A binding site lined with glutamates poses a problem of charge: carboxylates give up their water reluctantly, and a partner that covers them must offer something in return. On the target here, a NUDIX domain-containing protein from Alphaproteobacteria, such an acidic cluster lies beside glycine-rich strands and loops of mixed charge. The binder is a nanobody that must meet all these surfaces at once. Structures and binding outcomes alike are model predictions, and experiments might show otherwise.

Target sequence: MSAPLPAEGPEAEAFAPMGDWSSPGARRGAAVLIHDAAGRVLMQLRDDIDTVAARGQWCLFGGGVEPGESLLEAALRELEEETGLTPPAAGLTPFLRAVSTAPARTRLYVYRLARAVDPAAIRLGEGAGFALLTPAQVARYEIVPFQRPILEHHFANPG

Starting nanobody: EVQLVESGGGLVQAGGSLRLFCAASGFMISRLRTAWLRQAPGKRREWVAYIRRRSRTRYADSVRDRFTISRDNAKNTVSLQMNSLKPEDTAIYFCAALKKFSGWRLNDDSAYSHWGQGTQVTVSS

Predicted complex (target, then binder):
Amino acid sequence: MSAPLPAEGPEAEAFAPMGDWSSPGARRGAAVLIHDAAGRVLMQLRDDIDTVAARGQWCLFGGGVEPGESLLEAALRELEEETGLTPPAAGLTPFLRAVSTAPARTRLYVYRLARAVDPAAIRLGEGAGFALLTPAQVARYEIVPFQRPILEHHFANPG
Amino acid sequence: EVQLVESGGGLVQAGGSLRLFCAASGFMISRLRTAWLRQAPGKRREWVAYIRRRSRTRYADSVRDRFTISRDNAKNTVSLQMNSLKPEDTAIYFCAALKKFSGWRLNDDSAYSHWGQGTQVTVSS
């Protein structure tokens, strides 16, 4: 039997839980899985330096939820800061929630957004780079470990 | 190796101003989320201000409207302009880099990946 999920508000409960929720931390993060009609997903390559978590690995764009922010507000803010993209809020749909394997055990809430991405429109604000990755590239590349099942679930259920 | 070094601390009379600097080496400051924290004698370390990419800033209520955080990418520095200083602003001030998913727990040391050594600010009455 899996451990009971922590009580959360209606916004958080819209995200289906994935993985081990037995010991979630207090911090929340919000991220956006952007996928295009060709089945590619927009991902960030983390800087390989001692000041960042998940050094040199690929991850979804996103970041920490700040005091007074909703999950949606945090997702939109982080997306704009990290990529320059400002999609309408209505395009973001709750997808999955998972707990990071890093020591803080951050609870990550992942929205999905179907859209074409023009690489020339990206204004990268964080990370060493970005790419639209195919499912085959996601399978080959070093992905932040707790996010890999999220991507695999997306590819199995693209909508 | 990434290093953060604070400077500009000193003694100032109440009502005065002081400007702190945080110089980064080994990485571009423009790619960091940088915060100032402070720790008064016998007190817990507390968050003061941070600056994110695209110049978004936030401040603790106790310093809002008196302190201004800014970034100079050409000099690879972040600064904290402190105006209308009060004796309760006396503390060691630290520059630190925030982790990607640290937003809500800014007073928690684990929210930060790297720290400067600190610079003393003393405000006399």
């Amino acid at each position: 039997m899996s451990a009971p999920l922590p009580a959360e508000g209606p916004e958080a409960e819209a995200f289906a839980p994935m993985g081990d929720w037995s010991s979630p931390g207090a911090r929340r993060g919000a991220a956006v899985l952007i996928h295009d009609a060709a089945g590619r997903v927009l991902m960030q390559l983390r800087d390989d330096i001692d000041t960042v978590a998940a050094r040199g690995q690929w991850c979804l764009f996103g970041g920490g939820v700040e005091p007074g922010e909703s999950l949606l507000e945090a997702a939109l803010r982080e997306l704009e800061e990290e990529t320059g993209l400002t999609p309408p809020a209505a395009g973001l749909t709750p997808f999955l929630r998972a707990v990071s394997t890093a020591p803080a055990r951050t609870r990550l809430y992942v929205y999905r957004l179907a859209r074409a991405v023009d690489p020339a429109a990206i204004r990268l604000g964080e990370g060493a780079g970005f790419a639209l990755l195919t499912p085959a590239q996601v399978a080959r590349y070093e992905i932040v470990p707790f996010q890999r099942p999220i991507l695999e679930h997306h590819f199995a259920n693209p909508g | 190796e990434v290093q953060l070094v604070e400077s500009g601390g000193g003694l100032v009379q109440a009502g005065g101003s002081l400007r702190l600097f945080c110089a980064a080496s080994g990485f571009m400051i423009s790619r960091l989320r940088t915060a100032w924290l402070r720790q008064a004698p016998g007190k817990r370390r507390e968050w003061v201000a941070y600056i994110r990419r695209r110049s978004r800033t936030r401040y603790a209520d106790s310093v809002r409207d008196r302190f201004t955080i800014s970034r100079d990418n050409a000099k690879n520095t972040v600064s904290l302009q402190m105006n209308s200083l009060k004796p309760e602003d006396t503390a060691i001030y630290f520059c630190a880099a925030l982790k990607k998913f640290s937003g809500w727990r800014l007073n928690d040391d684990s929210a930060y990946s790297h720290w400067g050594q600190g610079t003393q600010v003393t405000v006399s009455s």

Numbering is sequential along each chain and follows no antibody scheme. At the outset, arginines in the nanobody's CDR1 and CDR2 loops face the acidic cluster, while CDR3 reaches across the strands to target R27. Each design is made from the best one so far, called the parent.

## Design 1: F101W/S110D

The CDR3 mutations F101W/S110D give a better predicted binder, which becomes the parent. Like the phenylalanine before it, W101 lies against target G29, G62, G63 and L108, though it no longer rests on T106. Glycines leave the backbone exposed, which suits a flat ring. D110 turns a hydrogen bond with target R27 into a salt bridge, and the backbone of binder W104 and R105 now bonds to that arginine too. Either mutation, or both, may account for the gain.

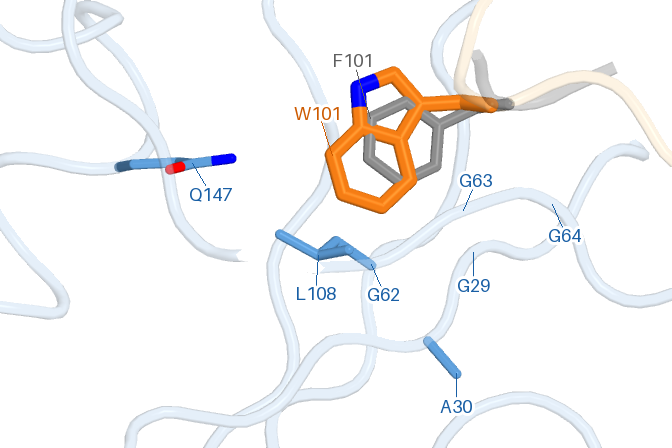
F101W beside target G29, G62, G63 and L108, with the old side chain gray, the new one orange and target residues blue. The close-ups each come from a single predicted structure, whose polar contacts are dashed; only those that persist from model to model count as bonds in the text.

## Design 2: R33D

R33D, in CDR1, makes a much poorer predicted binder. The arginine forms salt bridges with target E78, E82 and E126, whereas aspartate finds no lasting partner, and neighbouring CDR2 loses bonds to target E80 and G125. The reversal probably replaces attraction with repulsion in the middle of the acidic cluster.

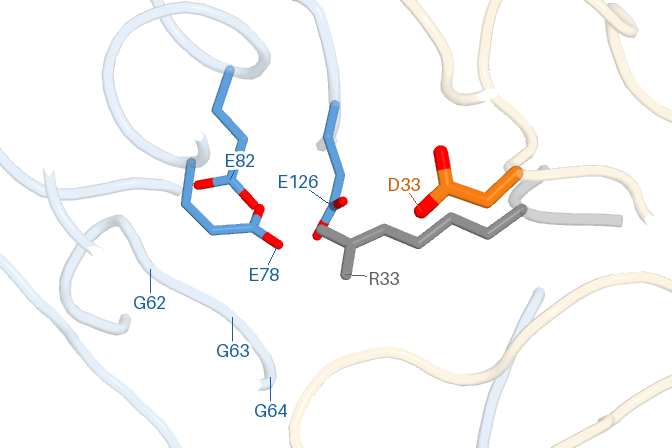
R33D with target E78, E82 and E126.

## Design 3: S102R/G103A

With S102R/G103A in CDR3, the nanobody is a far poorer predicted binder than its parent. The original residues only skim the target, around R27 and G64 to P67. The mutant cannot be placed reliably, so no new contacts explain the result. Arginine near target R27 may be repelled, or the loop may need glycine's flexibility.

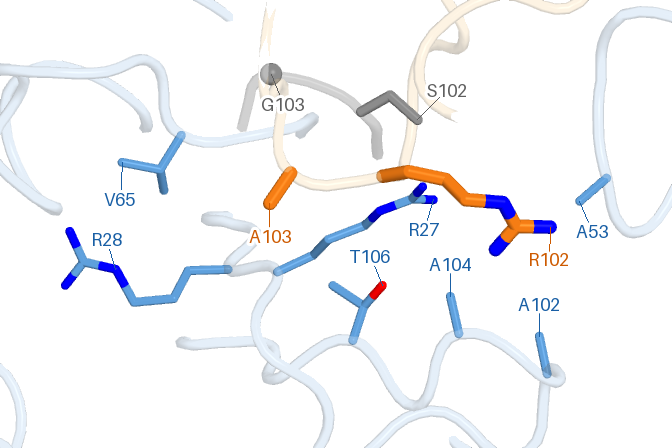
S102R/G103A near target R27, R28 and V65.

## Design 4: K100S/G103A

Pairing the same alanine with another CDR3 mutation, in K100S/G103A, also yields a much poorer predicted binder. In the parent, K100 forms salt bridges with target E82 and E126 and hydrogen bonds with Q44, G62 and G64. Serine has neither the charge nor the reach of lysine, but the mutant's binding geometry is uncertain, and G103A could be responsible as well.

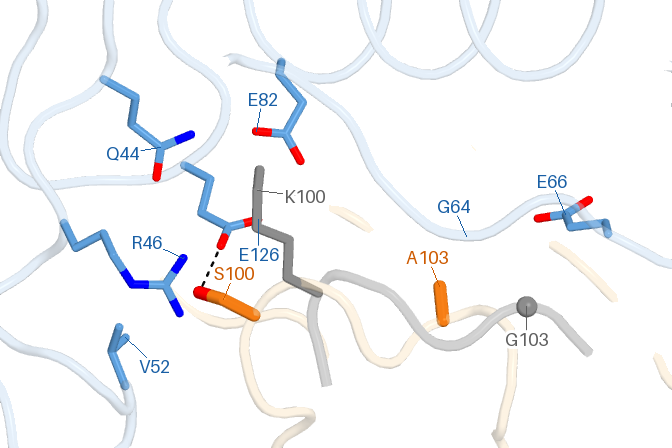
K100S/G103A among target Q44, G64, E82 and E126.

## Design 5: W101I/S113Y

The CDR3 double mutant W101I/S113Y is a far poorer predicted binder, and no dependable complex emerges. Branched isoleucine may fit the target's glycine-rich surface less well than a flat indole. Tyrosine, meanwhile, adds bulk where serine only grazes target I49 and T51. The two effects cannot be separated.

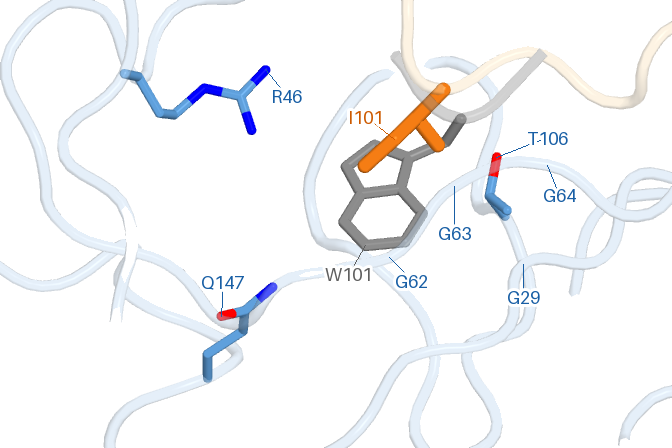
W101I beside target G29, G62 and G63.

## Design 6: W104D

W104D, in CDR3, produces a better predicted binder and is carried forward. Tryptophan rests against target E66 and P67; aspartate gives up the E66 contact but keeps P67 and the backbone hydrogen bond to target R27. Binder R105 also settles against R27. A negative charge near this arginine plausibly serves better than a large ring.

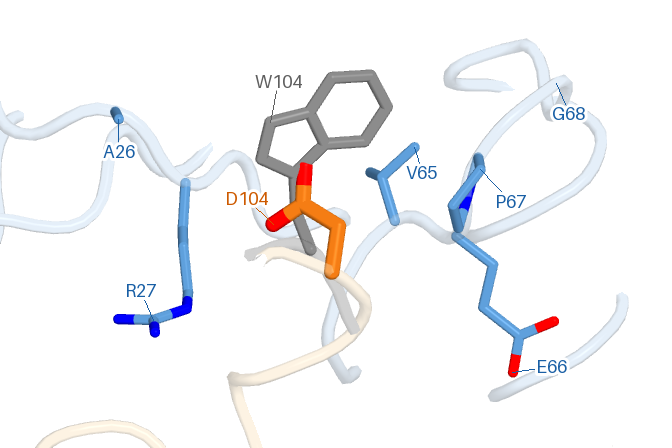
W104D with target R27, E66 and P67.

## Design 7: D104R

Reversing that charge with D104R leaves a much poorer predicted binder. Contact with target P67 survives, but the backbone hydrogen bond to R27 disappears, and CDR2 salt bridges rearrange. The order at this position, aspartate above tryptophan and arginine far below aspartate, suggests that the positive charge of target R27 sets the local preference.

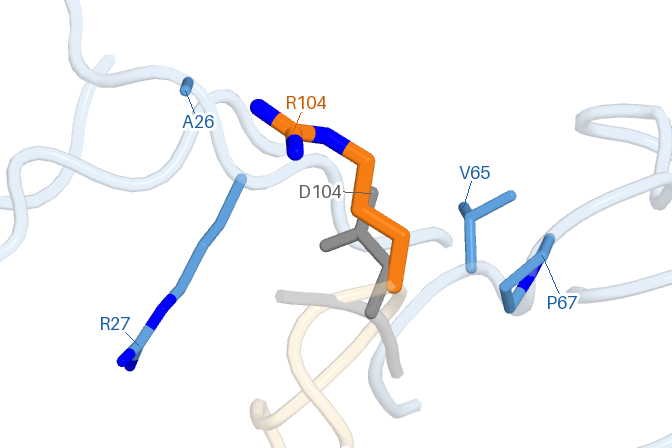
D104R near target R27 and P67.

## Design 8: R53H

The CDR2 mutation R53H gives a better predicted binder, the new parent. Arginine forms salt bridges with target E78, E81, E82 and E126. Histidine gives these up, yet keeps the hydrogen bond to the G125 backbone, forms one with E126, and fits against E81, G125 and E126. Binder R33 and R52 still pair with those four glutamates between them, so a smaller, largely neutral ring may relieve crowding among positive charges.

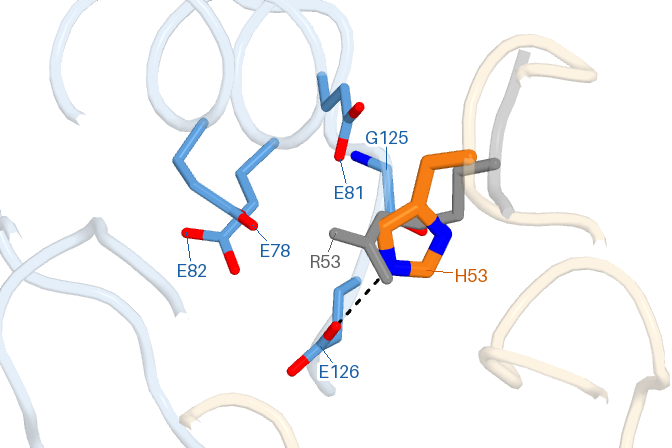
R53H beside target E81, G125 and E126.

## Design 9: S30T/R105G

Combining CDR1 and CDR3 mutations in S30T/R105G results in a poorer predicted binder. Residue 30 only brushes target G125 in either form. G105 keeps the backbone hydrogen bond to target R27 but loses the arginine's packing against A26 and R27. That loss is the more visible cause, although neither mutation is tested alone.

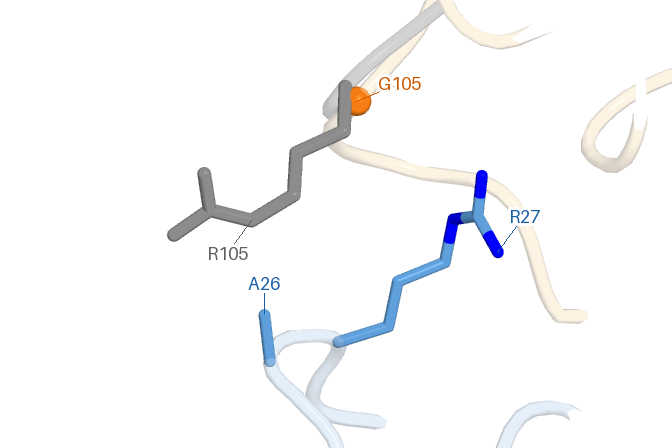
R105G with target A26 and R27.

## Design 10: R54K/R56L

A much poorer predicted binder follows from R54K/R56L in CDR2. The parent's R54 donates hydrogen bonds to the backbone of target E80 and R123, while its R56 forms salt bridges with E66 and E81. Both replacements make only glancing contact. Lysine retains the charge without reproducing the guanidinium group's bonds, and leucine offers neither, but their shares of the loss are unknown.

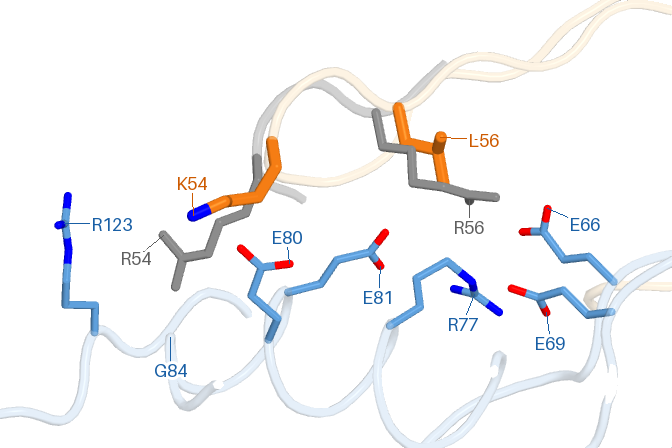
R54K/R56L among target E66, E80, E81 and R123.

## Design 11: R54G/G103R

R54G/G103R, spanning CDR2 and CDR3, is a far poorer predicted binder. Its position on the target is unresolved, so any explanation is tentative. One mutation removes the side chain that bonds to the backbone of target E80 and R123. The other puts a long side chain in place of a glycine that may help CDR3 to turn.

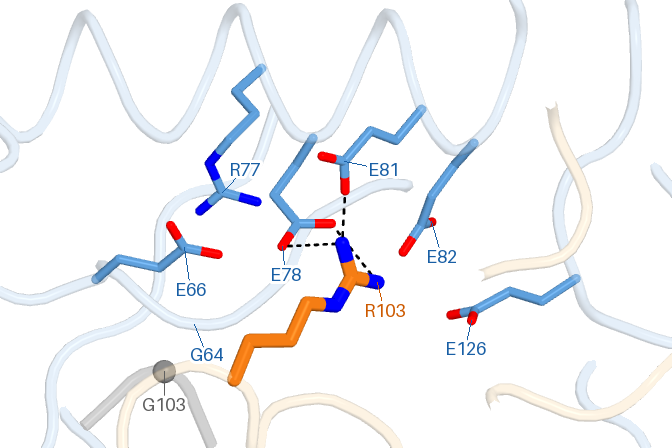
G103R with target G64, E66, E78 and E81.

## Design 12: D108Q

D108Q, in CDR3, is neither a better nor a poorer predicted binder to any clear degree, and the parent is retained. Both side chains lie at the fringe of target R27. Although D108 forms a salt bridge with it in the starting nanobody, this charge now appears dispensable, perhaps because binder D104 and D110 supply partners.

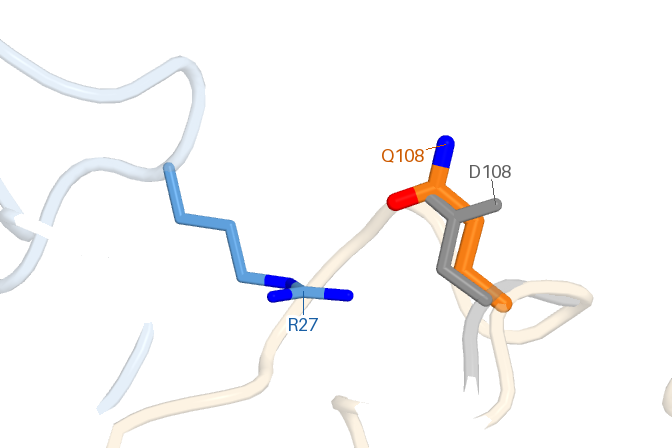
D108Q beside target R27.

## Design 13: R33G

Removing a CDR1 side chain with R33G makes a poorer predicted binder. The salt bridges to target E78, E82 and E126 vanish, and binder F27 loses its hold on target D47 and I49. The penalty is smaller than for R33D, albeit from a different parent, which is consistent with lost attraction being costly and added repulsion costlier still.

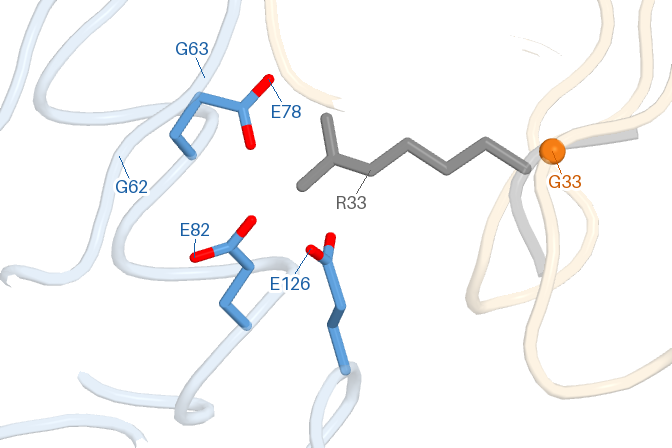
R33G near target E78, E82 and E126.

## Design 14: S102Q

The CDR3 mutant S102Q is a poorer predicted binder. Where serine hardly engages the target, glutamine lies against R27 and hydrogen-bonds to it. Next door, however, binder W101 loses contact with target G29. The longer side chain may gain its bond at the price of disturbing the ring's seat.

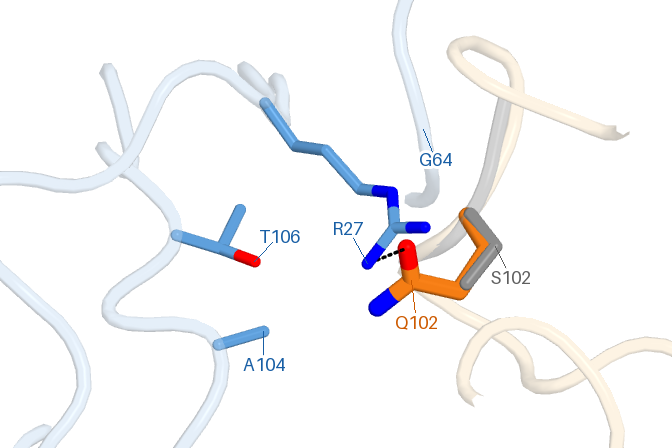
S102Q with target R27, G64 and T106.

## Design 15: W101Y

With W101Y in CDR3, predicted binding is essentially unchanged, and the parent keeps tryptophan. Tyrosine retains contact with target G63 and L108, loses G29, A31 and G62, and adds contact with T106 and a hydrogen bond to Q147. These additions seem to compensate for the smaller aromatic face.

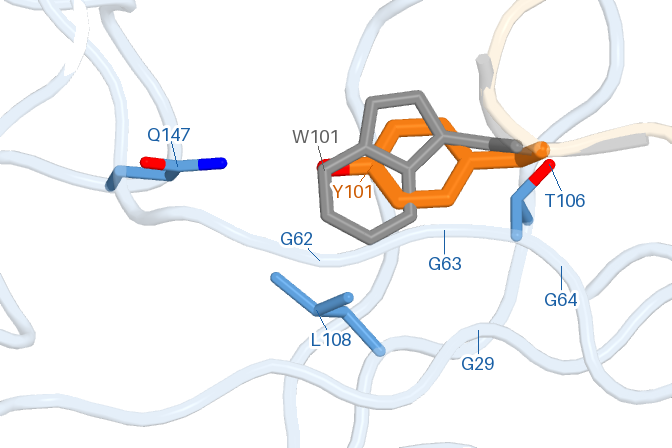
W101Y among target G63, T106, L108 and Q147.

## Design 16: R31M/K100H

Replacing basic residues in CDR1 and CDR3 through R31M/K100H gives a much poorer predicted binder, with no trustworthy arrangement of the two chains. In the parent, R31 bonds to the backbone of target G127, and K100 reaches target G62 and E82. Methionine cannot donate a side-chain hydrogen bond, and histidine is shorter than lysine and mostly uncharged. Either loss could matter.

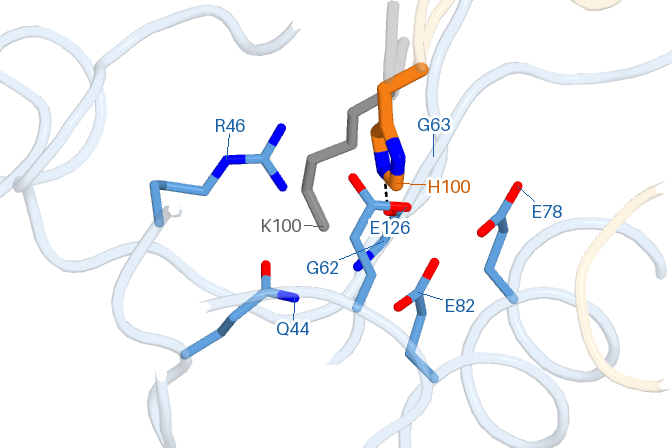
K100H near target R46, G62 and E82.

## Design 17: A111L

A111L, in CDR3, yields a poorer predicted binder. Leucine presses against target R27, which alanine scarcely reaches, but two backbone hydrogen bonds are lost: binder K100 to target G64, and binder D104 to target R27. The extra bulk probably shifts the loop enough to outweigh the contacts gained.

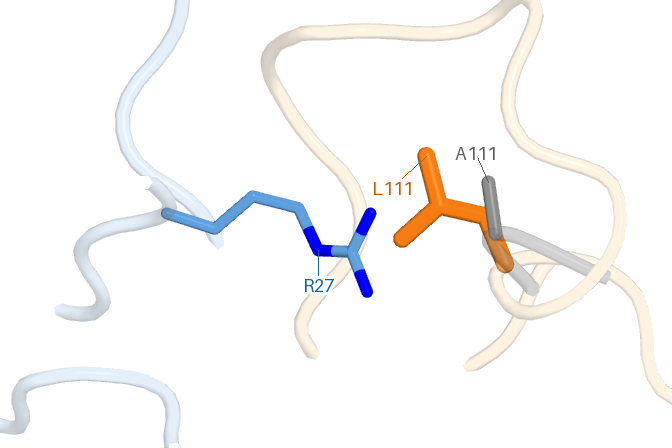
A111L beside target R27.

## What the target asks of a binder

The best overall is design 8, which carries R53H/F101W/W104D/S110D and is a far better predicted binder than the starting nanobody.

Final sequence: EVQLVESGGGLVQAGGSLRLFCAASGFMISRLRTAWLRQAPGKRREWVAYIRHRSRTRYADSVRDRFTISRDNAKNTVSLQMNSLKPEDTAIYFCAALKKWSGDRLNDDDAYSHWGQGTQVTVSS

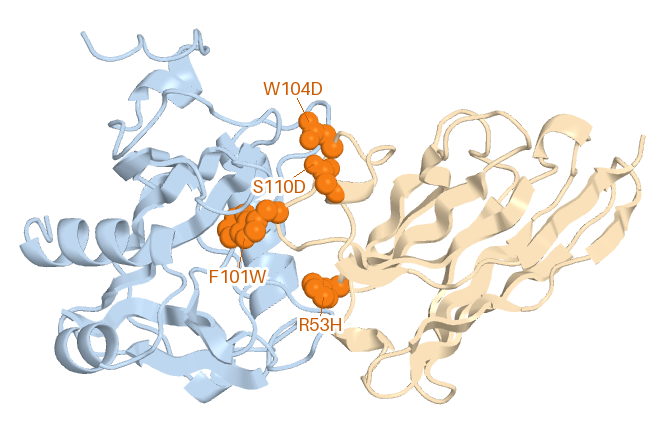
The whole final complex, with the target pale blue, the binder pale orange and side chains that differ from the start as orange spheres.

The predictions favor charge matched to each part of the site. Against the target's glutamates, they favor arginine at binder position 33, accompanied by the salt bridges of R52, R56 and K100 and the hydrogen bonds of R54. Of these, only R33 is tested by single mutations. Position 53 does better with histidine, so more positive charge is not always preferred. Around target R27 the preference turns acidic: binder D104 and D110 both form salt bridges with it in the final model, while R105 lies alongside.

Between these regions, the glycine-rich strands suit a flat aromatic side chain at binder position 101, with tryptophan and tyrosine about equal. The predictions also favor keeping binder S102 and A111 small, and possibly G103, whose replacements all fare badly but always accompany another mutation. They disfavor an acid or a missing side chain at position 33, arginine at 104, and added bulk that gains contact with target R27 at the expense of CDR3's existing packing and backbone hydrogen bonds.